How does a protein grip a surface where oily and charged groups sit side by side? Our target, a DRTGG domain-containing protein from an Armatimonadota bacterium, offers helices with leucine, isoleucine and alanine next to arginine and histidine, bordered by an acidic loop. A binder has to cover nonpolar surface without stranding polar groups away from water.

Here is the target: MRWSDLVAALDATEAVSAPDFEFENCAAADLLSDILGTDKEDFVILTGQASPQAIRTAIAVGALGMVVVRGKHLPAETIALAENHGVPLAVTRLRMFETCVTAGEHLWTSPSIKS

And here is our starting binder, a nanobody: EVQLQESGGGLVQAGGSLRLSCAASGSTISTYVMGWYRQAPGKQREVVAVINIRGKLSYVDSVKGRFTISRDNAKNTVYLQMNSLKPEDTAVYYCNVLSVFDPSLDEWGKGTLVTVSS

Backbone model:
Amino acid sequence: MRWSDLVAALDATEAVSAPDFEFENCAAADLLSDILGTDKEDFVILTGQASPQAIRTAIAVGALGMVVVRGKHLPAETIALAENHGVPLAVTRLRMFETCVTAGEHLWTSPSIKS
Amino acid sequence: EVQLQESGGGLVQAGGSLRLSCAASGSTISTYVMGWYRQAPGKQREVVAVINIRGKLSYVDSVKGRFTISRDNAKNTVYLQMNSLKPEDTAVYYCNVLSVFDPSLDEWGKGTLVTVSS
Repeated sequence: MRWSDLVAALDATEAVSAPDFEFENCAAADLLSDILGTDKEDFVILTGQASPQAIRTAIAVGALGMVVVRGKHLPAETIALAENHGVPLAVTRLRMFETCVTAGEHLWTSPSIKS
Repeated sequence: EVQLQESGGGLVQAGGSLRLSCAASGSTISTYVMGWYRQAPGKQREVVAVINIRGKLSYVDSVKGRFTISRDNAKNTVYLQMNSLKPEDTAVYYCNVLSVFDPSLDEWGKGTLVTVSS
């Protein structure tokens, strides 16, 4: 799935843009400790966290990008940290459940069985 | 407090190799996220290579197979081996360390210039 397709499907606003990329999975959690524990690869984070600590967590686990749900305001420090480390960052008005369902519909309708 | 010193930049012909070093002082970097970033003139800084907290290596697609990030914990140093250099690799290269839990420990190096001539 392409990042640009996810952003469009979620009607999201990009706070930090980057060249488009493909990803294979999502890690969805509001607890940053659950995200830190992920063993996923080639993934985007879906979270209700808007703090700079969420960006640090994304960098630490090697996430390809991050979507903040529920239309939360992103502090300037969060945006700056994401920019300085090249982390794609977007905000959707959708709540966590709808965000996950929408992402899953797109991820699992591509060539999902091949692997 | 961590202080970073990059070295190994310079002028090299296309197809050549360079090894960048980033020596850390003031704290042990083995538990940090470590990375190399680059900024070409008039461009935004981009990620080149990262060692995450689990030691997994990641690279931007344009350098895969040509660049290798590594670390030597005994020397408190992170490296970027750059092979098969191309003119588009010309940039200032920055070392970065990032602490997951303490933002006051984050640090950027001052940068080292790499120029690849055709």

Every structure and every effect on binding we discuss comes from computation, with no experiment behind it. Residues are numbered sequentially along each chain, not by an antibody scheme.

At the start, the binder's CDR3 loop lies against target Leu36, Gln53, Arg56, Ile59 and His85. CDR1 and CDR2 meet target Ala60, CDR2 also reaches the acidic loop, and framework aromatics rest on His85. Each round mutates the best design so far, which we call the reference.

## Round 1: position 31

We change the binder's threonine 31 to lysine, and the mutation is predicted to be neutral. Neither side chain at this CDR1 position holds a steady contact with the target. Binder Tyr37 gains a hydrogen bond to target His85, but the starting design remains the reference.

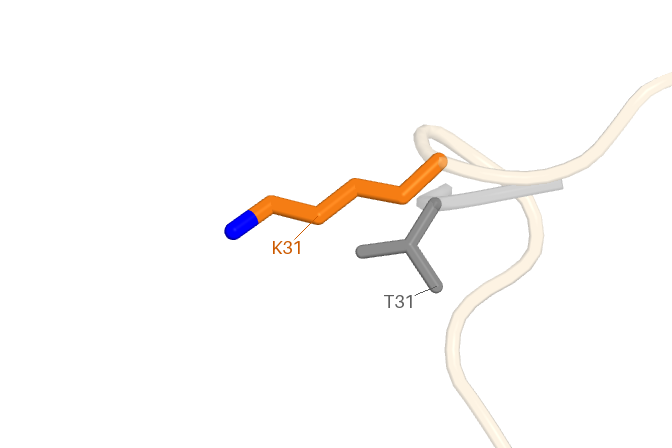
Threonine 31 to lysine, with the old side chain gray and the new one orange; target residues, blue in these close-ups, are too distant to appear here. Only one of the repeated predictions is pictured each time, with dashes for its possible hydrogen bonds; the text goes by what most predictions agree on, which may be fewer bonds.

## Round 2: position 100

Valine 100 to tryptophan, in CDR3, ranks about level with the reference. Valine packs against target Leu36 and makes a backbone hydrogen bond to Gln53. Tryptophan keeps both, spreads over Gln53, Arg56 and Thr57, and hydrogen-bonds to Thr57. However, binder Phe101 loses its hold on Leu36, which may cancel the gain. Valine stays.

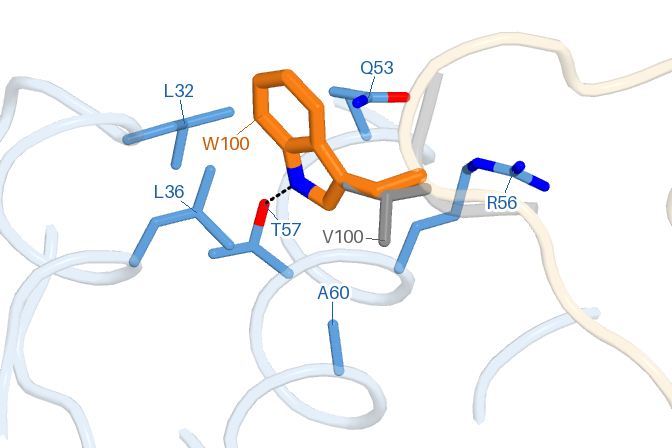
Valine 100 to tryptophan, among target Leu36, Gln53, Arg56 and Thr57.

## Round 3: positions 33 and 96

Valine 33 to methionine, together with asparagine 96 to glutamine, gives a poorer predicted binder. Methionine still sits on target Ala60, but the longer glutamine gives up asparagine's hydrogen bond to target His85. Binder Lys56 and Leu98 also lose packing, on target Glu41 and Arg56 respectively. Either mutation could be responsible, and we keep neither.

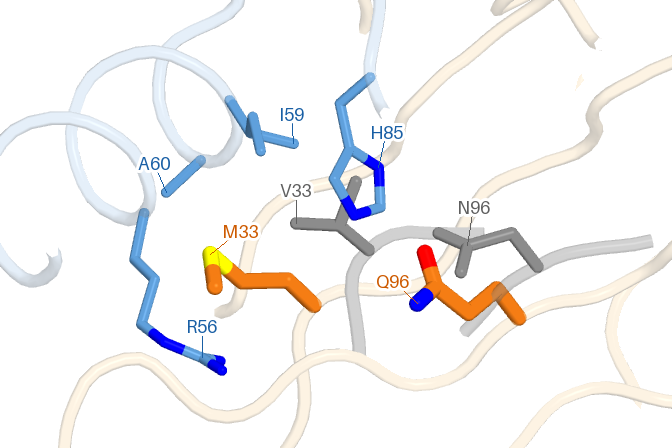
Valine 33 to methionine and asparagine 96 to glutamine, near target Ala60 and His85.

## Round 4: positions 56 and 96

Lysine 56 to tyrosine with asparagine 96 to histidine is expected to hurt. The lysine, in CDR2, packs on target Glu41 and forms a salt bridge with it, whereas tyrosine finds no lasting partner. Histidine replaces the hydrogen bond to target His85 with packing. Both positions lose a polar interaction, so we cannot divide the blame. The reference stands.

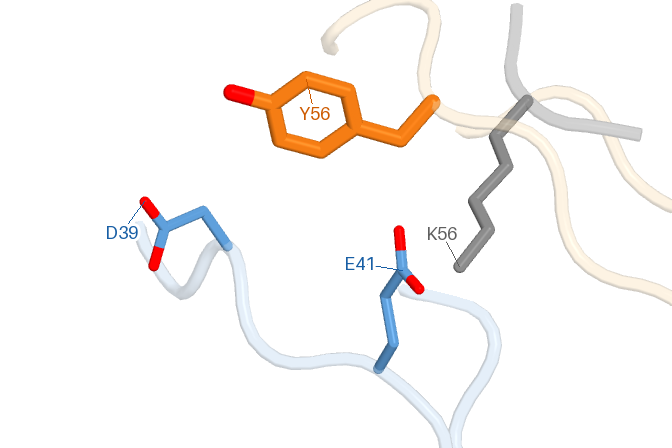
Lysine 56 to tyrosine, beside target Asp39 and Glu41.

## Round 5: position 98

With leucine 98 to aspartate, the design ranks far lower and is dropped. This CDR3 leucine nestles against target Arg56, Ile59 and His85, while the aspartate variant cannot be placed reliably. An acid near arginine may look attractive, but burying a carboxylate against isoleucine probably costs too much lost hydration.

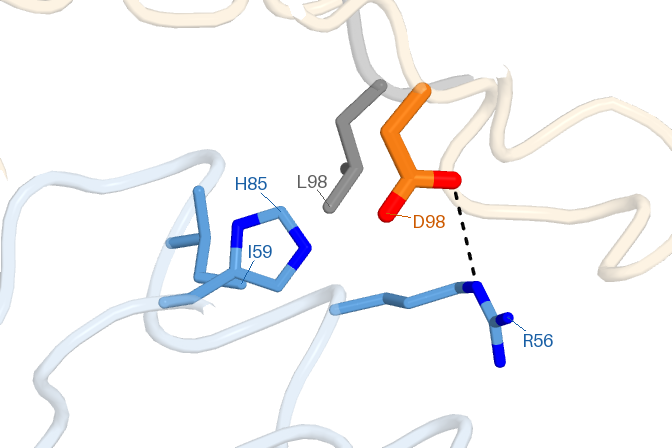
Leucine 98 to aspartate, with target Arg56, Ile59 and His85.

## Round 6: position 53

Isoleucine 53 to methionine, in CDR2, makes a better predicted binder and becomes the reference. Isoleucine packs on target Ala60 and shares a backbone-to-backbone hydrogen bond with it, yet methionine has no steady contact. Those contacts do not explain the gain. Perhaps an unbranched side chain lets the loop settle differently: binder Lys56 now hydrogen-bonds to the backbone of target Lys40 and Val61.

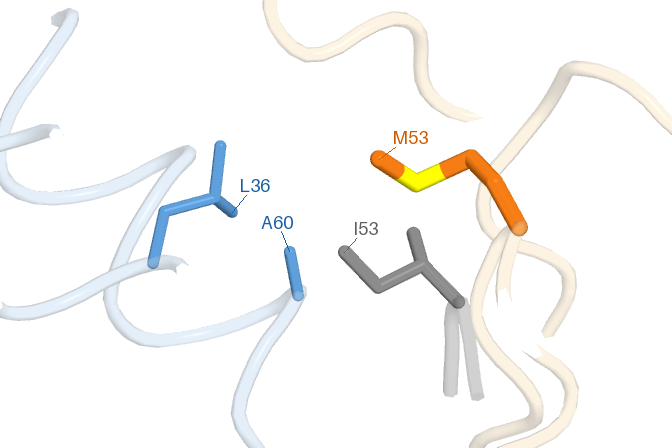
Isoleucine 53 to methionine, near target Leu36 and Ala60.

## Round 7: position 56

Lysine 56 to histidine is predicted to bind about as well as the reference. In place of lysine's bonds to the target backbone, histidine packs on target Glu41 and hydrogen-bonds to it. One polar attachment seems able to stand in for another here. We retain lysine.

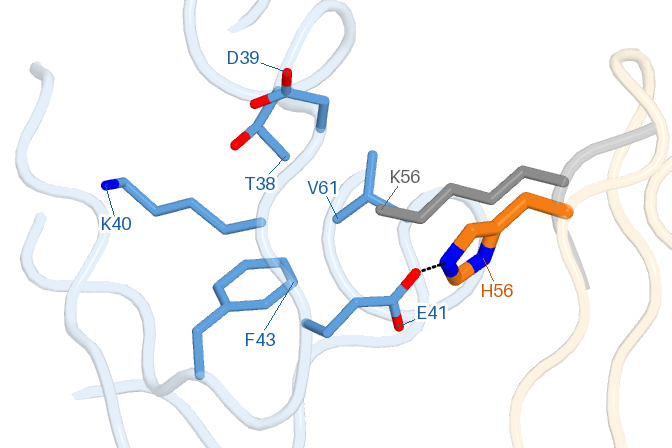
Lysine 56 to histidine, near target Lys40, Glu41 and Val61.

## Round 8: positions 31 and 100

Threonine 31 to lysine, combined with valine 100 to tyrosine, ranks higher, and both enter the reference. In the Met53 design, valine only grazes the target. Tyrosine covers target Leu36, Gln53, Arg56 and Thr57, hydrogen-bonding to Thr57 and, through its backbone, to Gln53. Binder Leu98 slips off target His85.

Lys31 makes no steady contact and was neutral alone, so tyrosine is the likelier contributor, though it is not isolated here. Tryptophan's similar contacts brought no gain, but that was in a design where valine already reached Leu36.

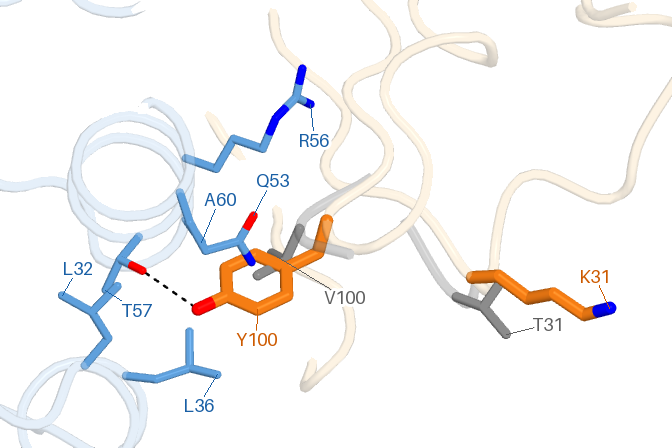
Valine 100 to tyrosine and threonine 31 to lysine, with target Leu36, Gln53, Arg56 and Thr57.

## Round 9: positions 31 and 100

Lysine 31 to proline plus tyrosine 100 to valine is predicted to be strongly deleterious. Valine retains only the backbone bond to target Gln53. Binder Lys56 loses its bonds to target Thr38 and Val61, and binder Ser99 its bond to target Arg56, although binder Asp106 gains one to target His85. Proline has no steady contact but might distort CDR1, so the smaller side chain at 100 is not the only suspect. We discard the pair.

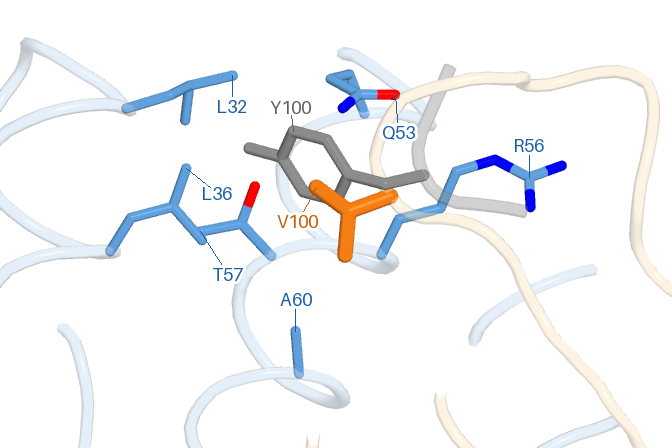
Tyrosine 100 to valine, facing target Leu36, Gln53, Arg56 and Thr57.

## Round 10: position 56

The design carrying lysine 56 to methionine is predicted to bind worse. In the reference, lysine hydrogen-bonds to the backbone of target Thr38, Lys40 and Val61. Methionine is similarly long but has no amino group to offer those carbonyls, and makes no stable contact. Length alone appears insufficient, and lysine stays.

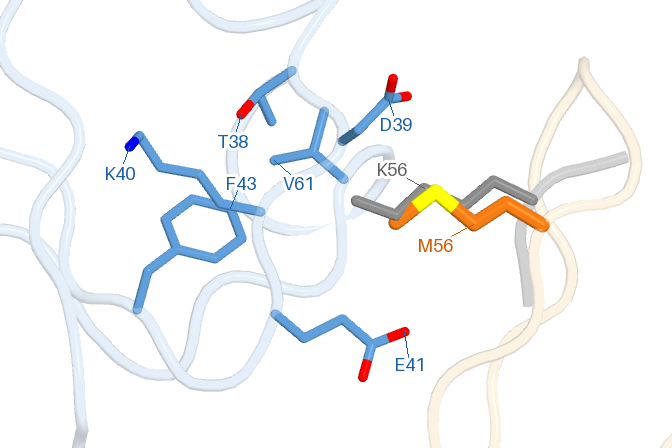
Lysine 56 to methionine, near target Thr38, Lys40 and Val61.

## Round 11: position 50

Valine 50 to isoleucine is expected to make little difference. This CDR2 valine just brushes target Ile59, and isoleucine brushes Ile59 and Ala60. The added carbon apparently falls short of real packing, so the reference is unchanged.

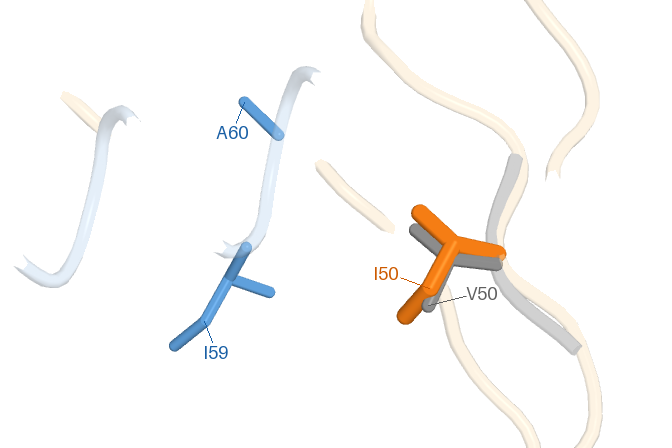
Valine 50 to isoleucine, beside target Ile59 and Ala60.

## Round 12: position 100

Tyrosine 100 to leucine ranks about the same. Leucine keeps the packing on target Leu36 and Arg56 and the backbone bond to Gln53, but loses the hydrogen bond to Thr57. This suggests that neither that bond nor an aromatic ring is essential, and that nonpolar reach matters more. Tyrosine remains.

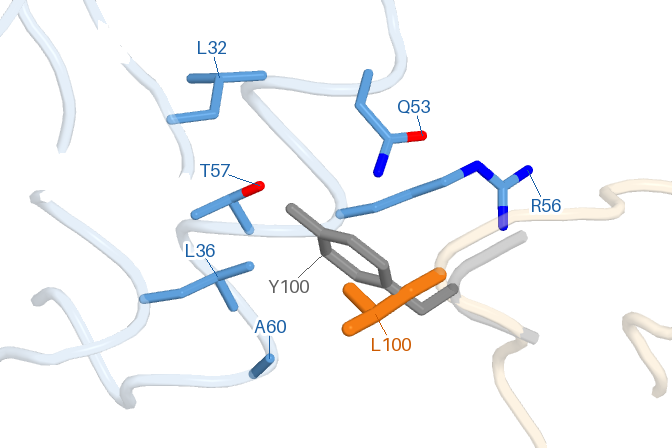
Tyrosine 100 to leucine, among target Leu36, Gln53, Arg56 and Thr57.

## Round 13: positions 56 and 98

Together, lysine 56 to arginine and leucine 98 to phenylalanine are predicted to be neutral. Arginine trades lysine's bonds for one to the backbone of target Asp39 and a salt bridge with Glu41. Phenylalanine keeps leucine's packing and adds target His85. Nearby, binder Asn52 shifts from target Ala60 to Val61, binder Val33 leaves Ala60, and binder Met53 meets target Leu36. Gains and losses seem to balance, and we adopt neither mutation.

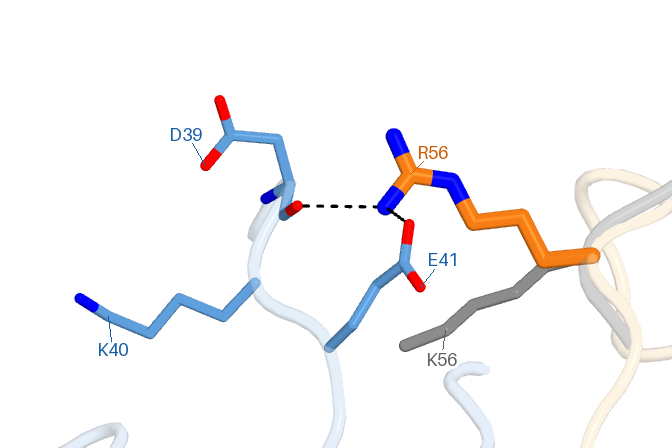
Lysine 56 to arginine, with the old binder laid onto the new pose, near target Asp39, Lys40 and Glu41.

## Round 14: position 98

Leucine 98 to glutamate yields a much poorer predicted binder. Leucine's packing on target Arg56 and Ile59 gives way to a complex with no dependable pose. Glutamate is longer than aspartate but fares similarly, which points to the buried charge as the problem. We keep leucine.

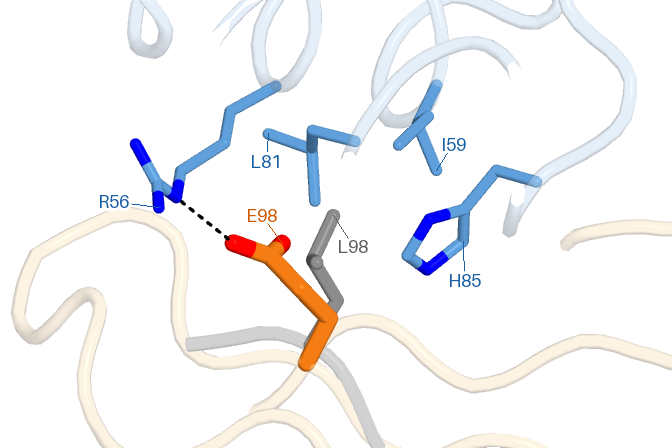
Leucine 98 to glutamate, with target Arg56, Ile59, Leu81 and His85.

## Round 15: positions 34 and 100

Methionine 34 to leucine with tyrosine 100 to valine is expected to hurt badly. Neither residue at 34 steadily touches the target. Valine makes backbone bonds to target Gln53 and Arg56 and rests on Ala60, leaving Leu36 to binder Phe101. Binder Asn52 loses target Ala60, and binder Lys56 loses target Thr38. Valine at 100 now features in two large drops, which implicates it without isolating it. The reference holds.

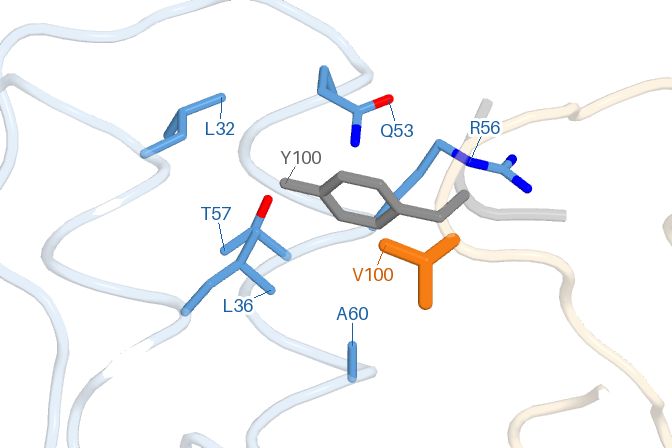
Tyrosine 100 to valine, near target Leu36, Gln53, Arg56 and Ala60.

## Round 16: positions 58 and 100

Serine 58 to tyrosine alongside tyrosine 100 to arginine ranks far lower. The serine, in CDR2, only skims target Gly62, while Tyr100 covers a broad patch. The variant has no trustworthy pose. Arginine might be repelled by target Arg56, or the new tyrosine might crowd the interface. Neither is carried forward.

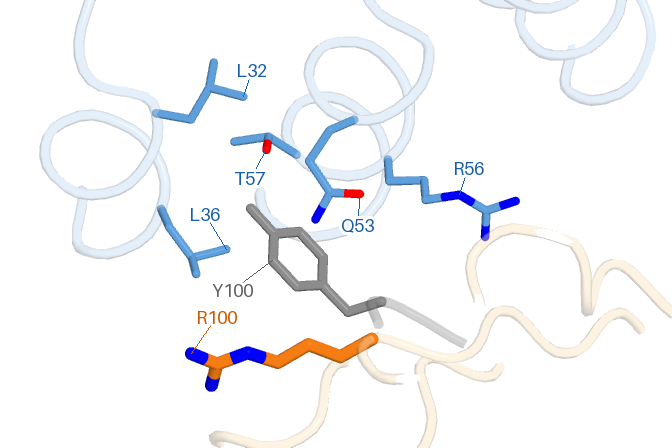
Tyrosine 100 to arginine, with the variant laid onto the earlier pose, near target Leu36 and Arg56.

## Round 17: positions 52 and 54

After asparagine 52 to phenylalanine and arginine 54 to isoleucine, the design is predicted to bind much worse. The asparagine packs on target Ala60 and hydrogen-bonds to its backbone, and the arginine lightly touches target Leu36 and Gly37. No convincing pose emerges for the variant. Phenylalanine cannot supply that side-chain bond and may be too bulky, but isoleucine could contribute too. We drop both.

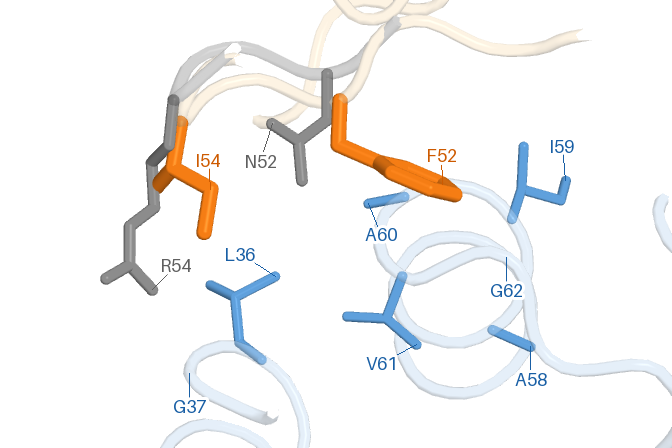
Asparagine 52 to phenylalanine and arginine 54 to isoleucine, with the variant laid onto the earlier pose, near target Leu36, Gly37 and Ala60.

## Round 18: position 103

Proline 103 to aspartate, in CDR3, is predicted to be beneficial and becomes the reference. Proline packs on target Arg56, but aspartate hardly touches it, so no new salt bridge explains this. Binder Ser99 and Asp106 also lose their bonds to Arg56. Meanwhile, Asp106 hydrogen-bonds to target His85, and binder Met53 and Arg54 pack on target Leu36. Removing proline may let the loop relax and the binder reseat.

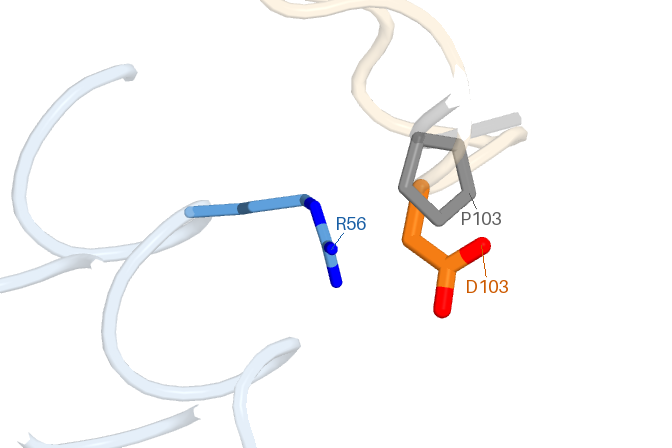
Proline 103 to aspartate, beside target Arg56.

## Round 19: position 56

Lysine 56 to threonine ranks far below the reference and is not kept. Lysine's bonds to the backbone of target Thr38, Lys40 and Val61 vanish, probably because threonine is too short to reach. CDR2 rearranges as well: binder Met53 replaces Asn52 on target Ala60, and binder Arg54 leaves target Leu36 for the Thr38 backbone, evidently without compensating.

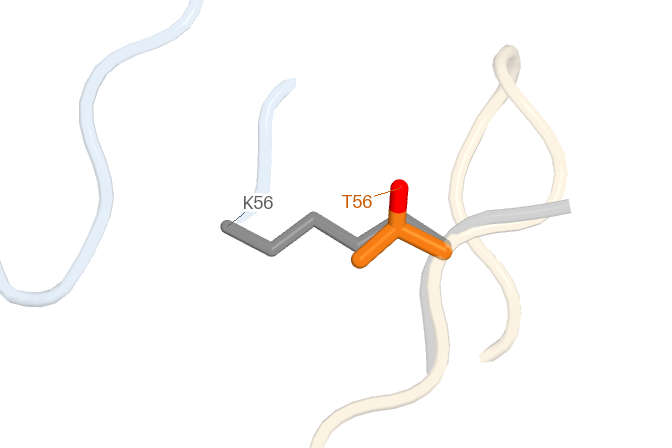
Lysine 56 to threonine, with the old binder laid onto the new pose and no target residue close enough to draw.

## What this target wants

The best design comes from round 18 and carries Lys31, Met53, Tyr100 and Asp103. It is a far better predicted binder than the start, with a confidently modelled interface.

Its sequence is: EVQLQESGGGLVQAGGSLRLSCAASGSTISKYVMGWYRQAPGKQREVVAVINMRGKLSYVDSVKGRFTISRDNAKNTVYLQMNSLKPEDTAVYYCNVLSYFDDSLDEWGKGTLVTVSS

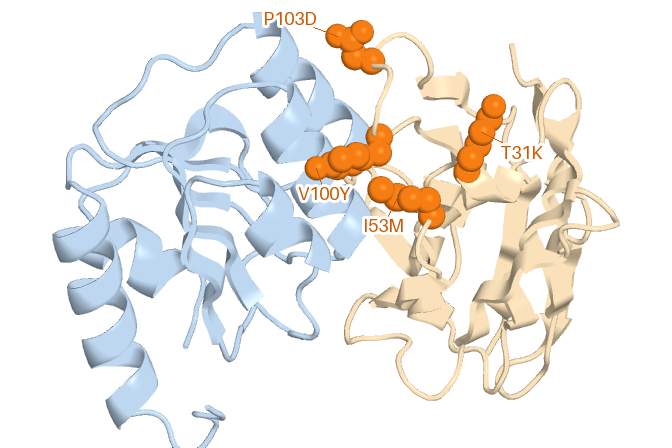
The whole final complex, with the target pale blue, the binder pale orange and the side chains that differ from the start as orange spheres.

On the helical face, the predictions favor nonpolar side chains with enough reach. Binder position 98 suits leucine against target Arg56 and Ile59, and phenylalanine appears tolerated. Position 100 suits tyrosine or leucine across target Leu36 and Arg56.

At the acidic loop, they favor a hydrogen-bond donor at binder position 56 that reaches the backbone carbonyls or Glu41: lysine, histidine or apparently arginine. Methionine at 53 and aspartate at 103 are also favored, perhaps through how they position their loops.

Around this core, binder Val33 and Asn52 hold target Ala60, binder Tyr37, Asp106 and Trp108 gather on target His85, and binder Lys64 pairs with target Glu41 and Asp42. Most of these were never varied, so their individual worth is uncertain.

The predictions argue against acids at binder position 98, and against methionine or threonine at 56. On the evidence of paired mutations only, they also discourage tyrosine at 56, arginine or a return to valine at 100, and replacing the asparagines at 52 and 96.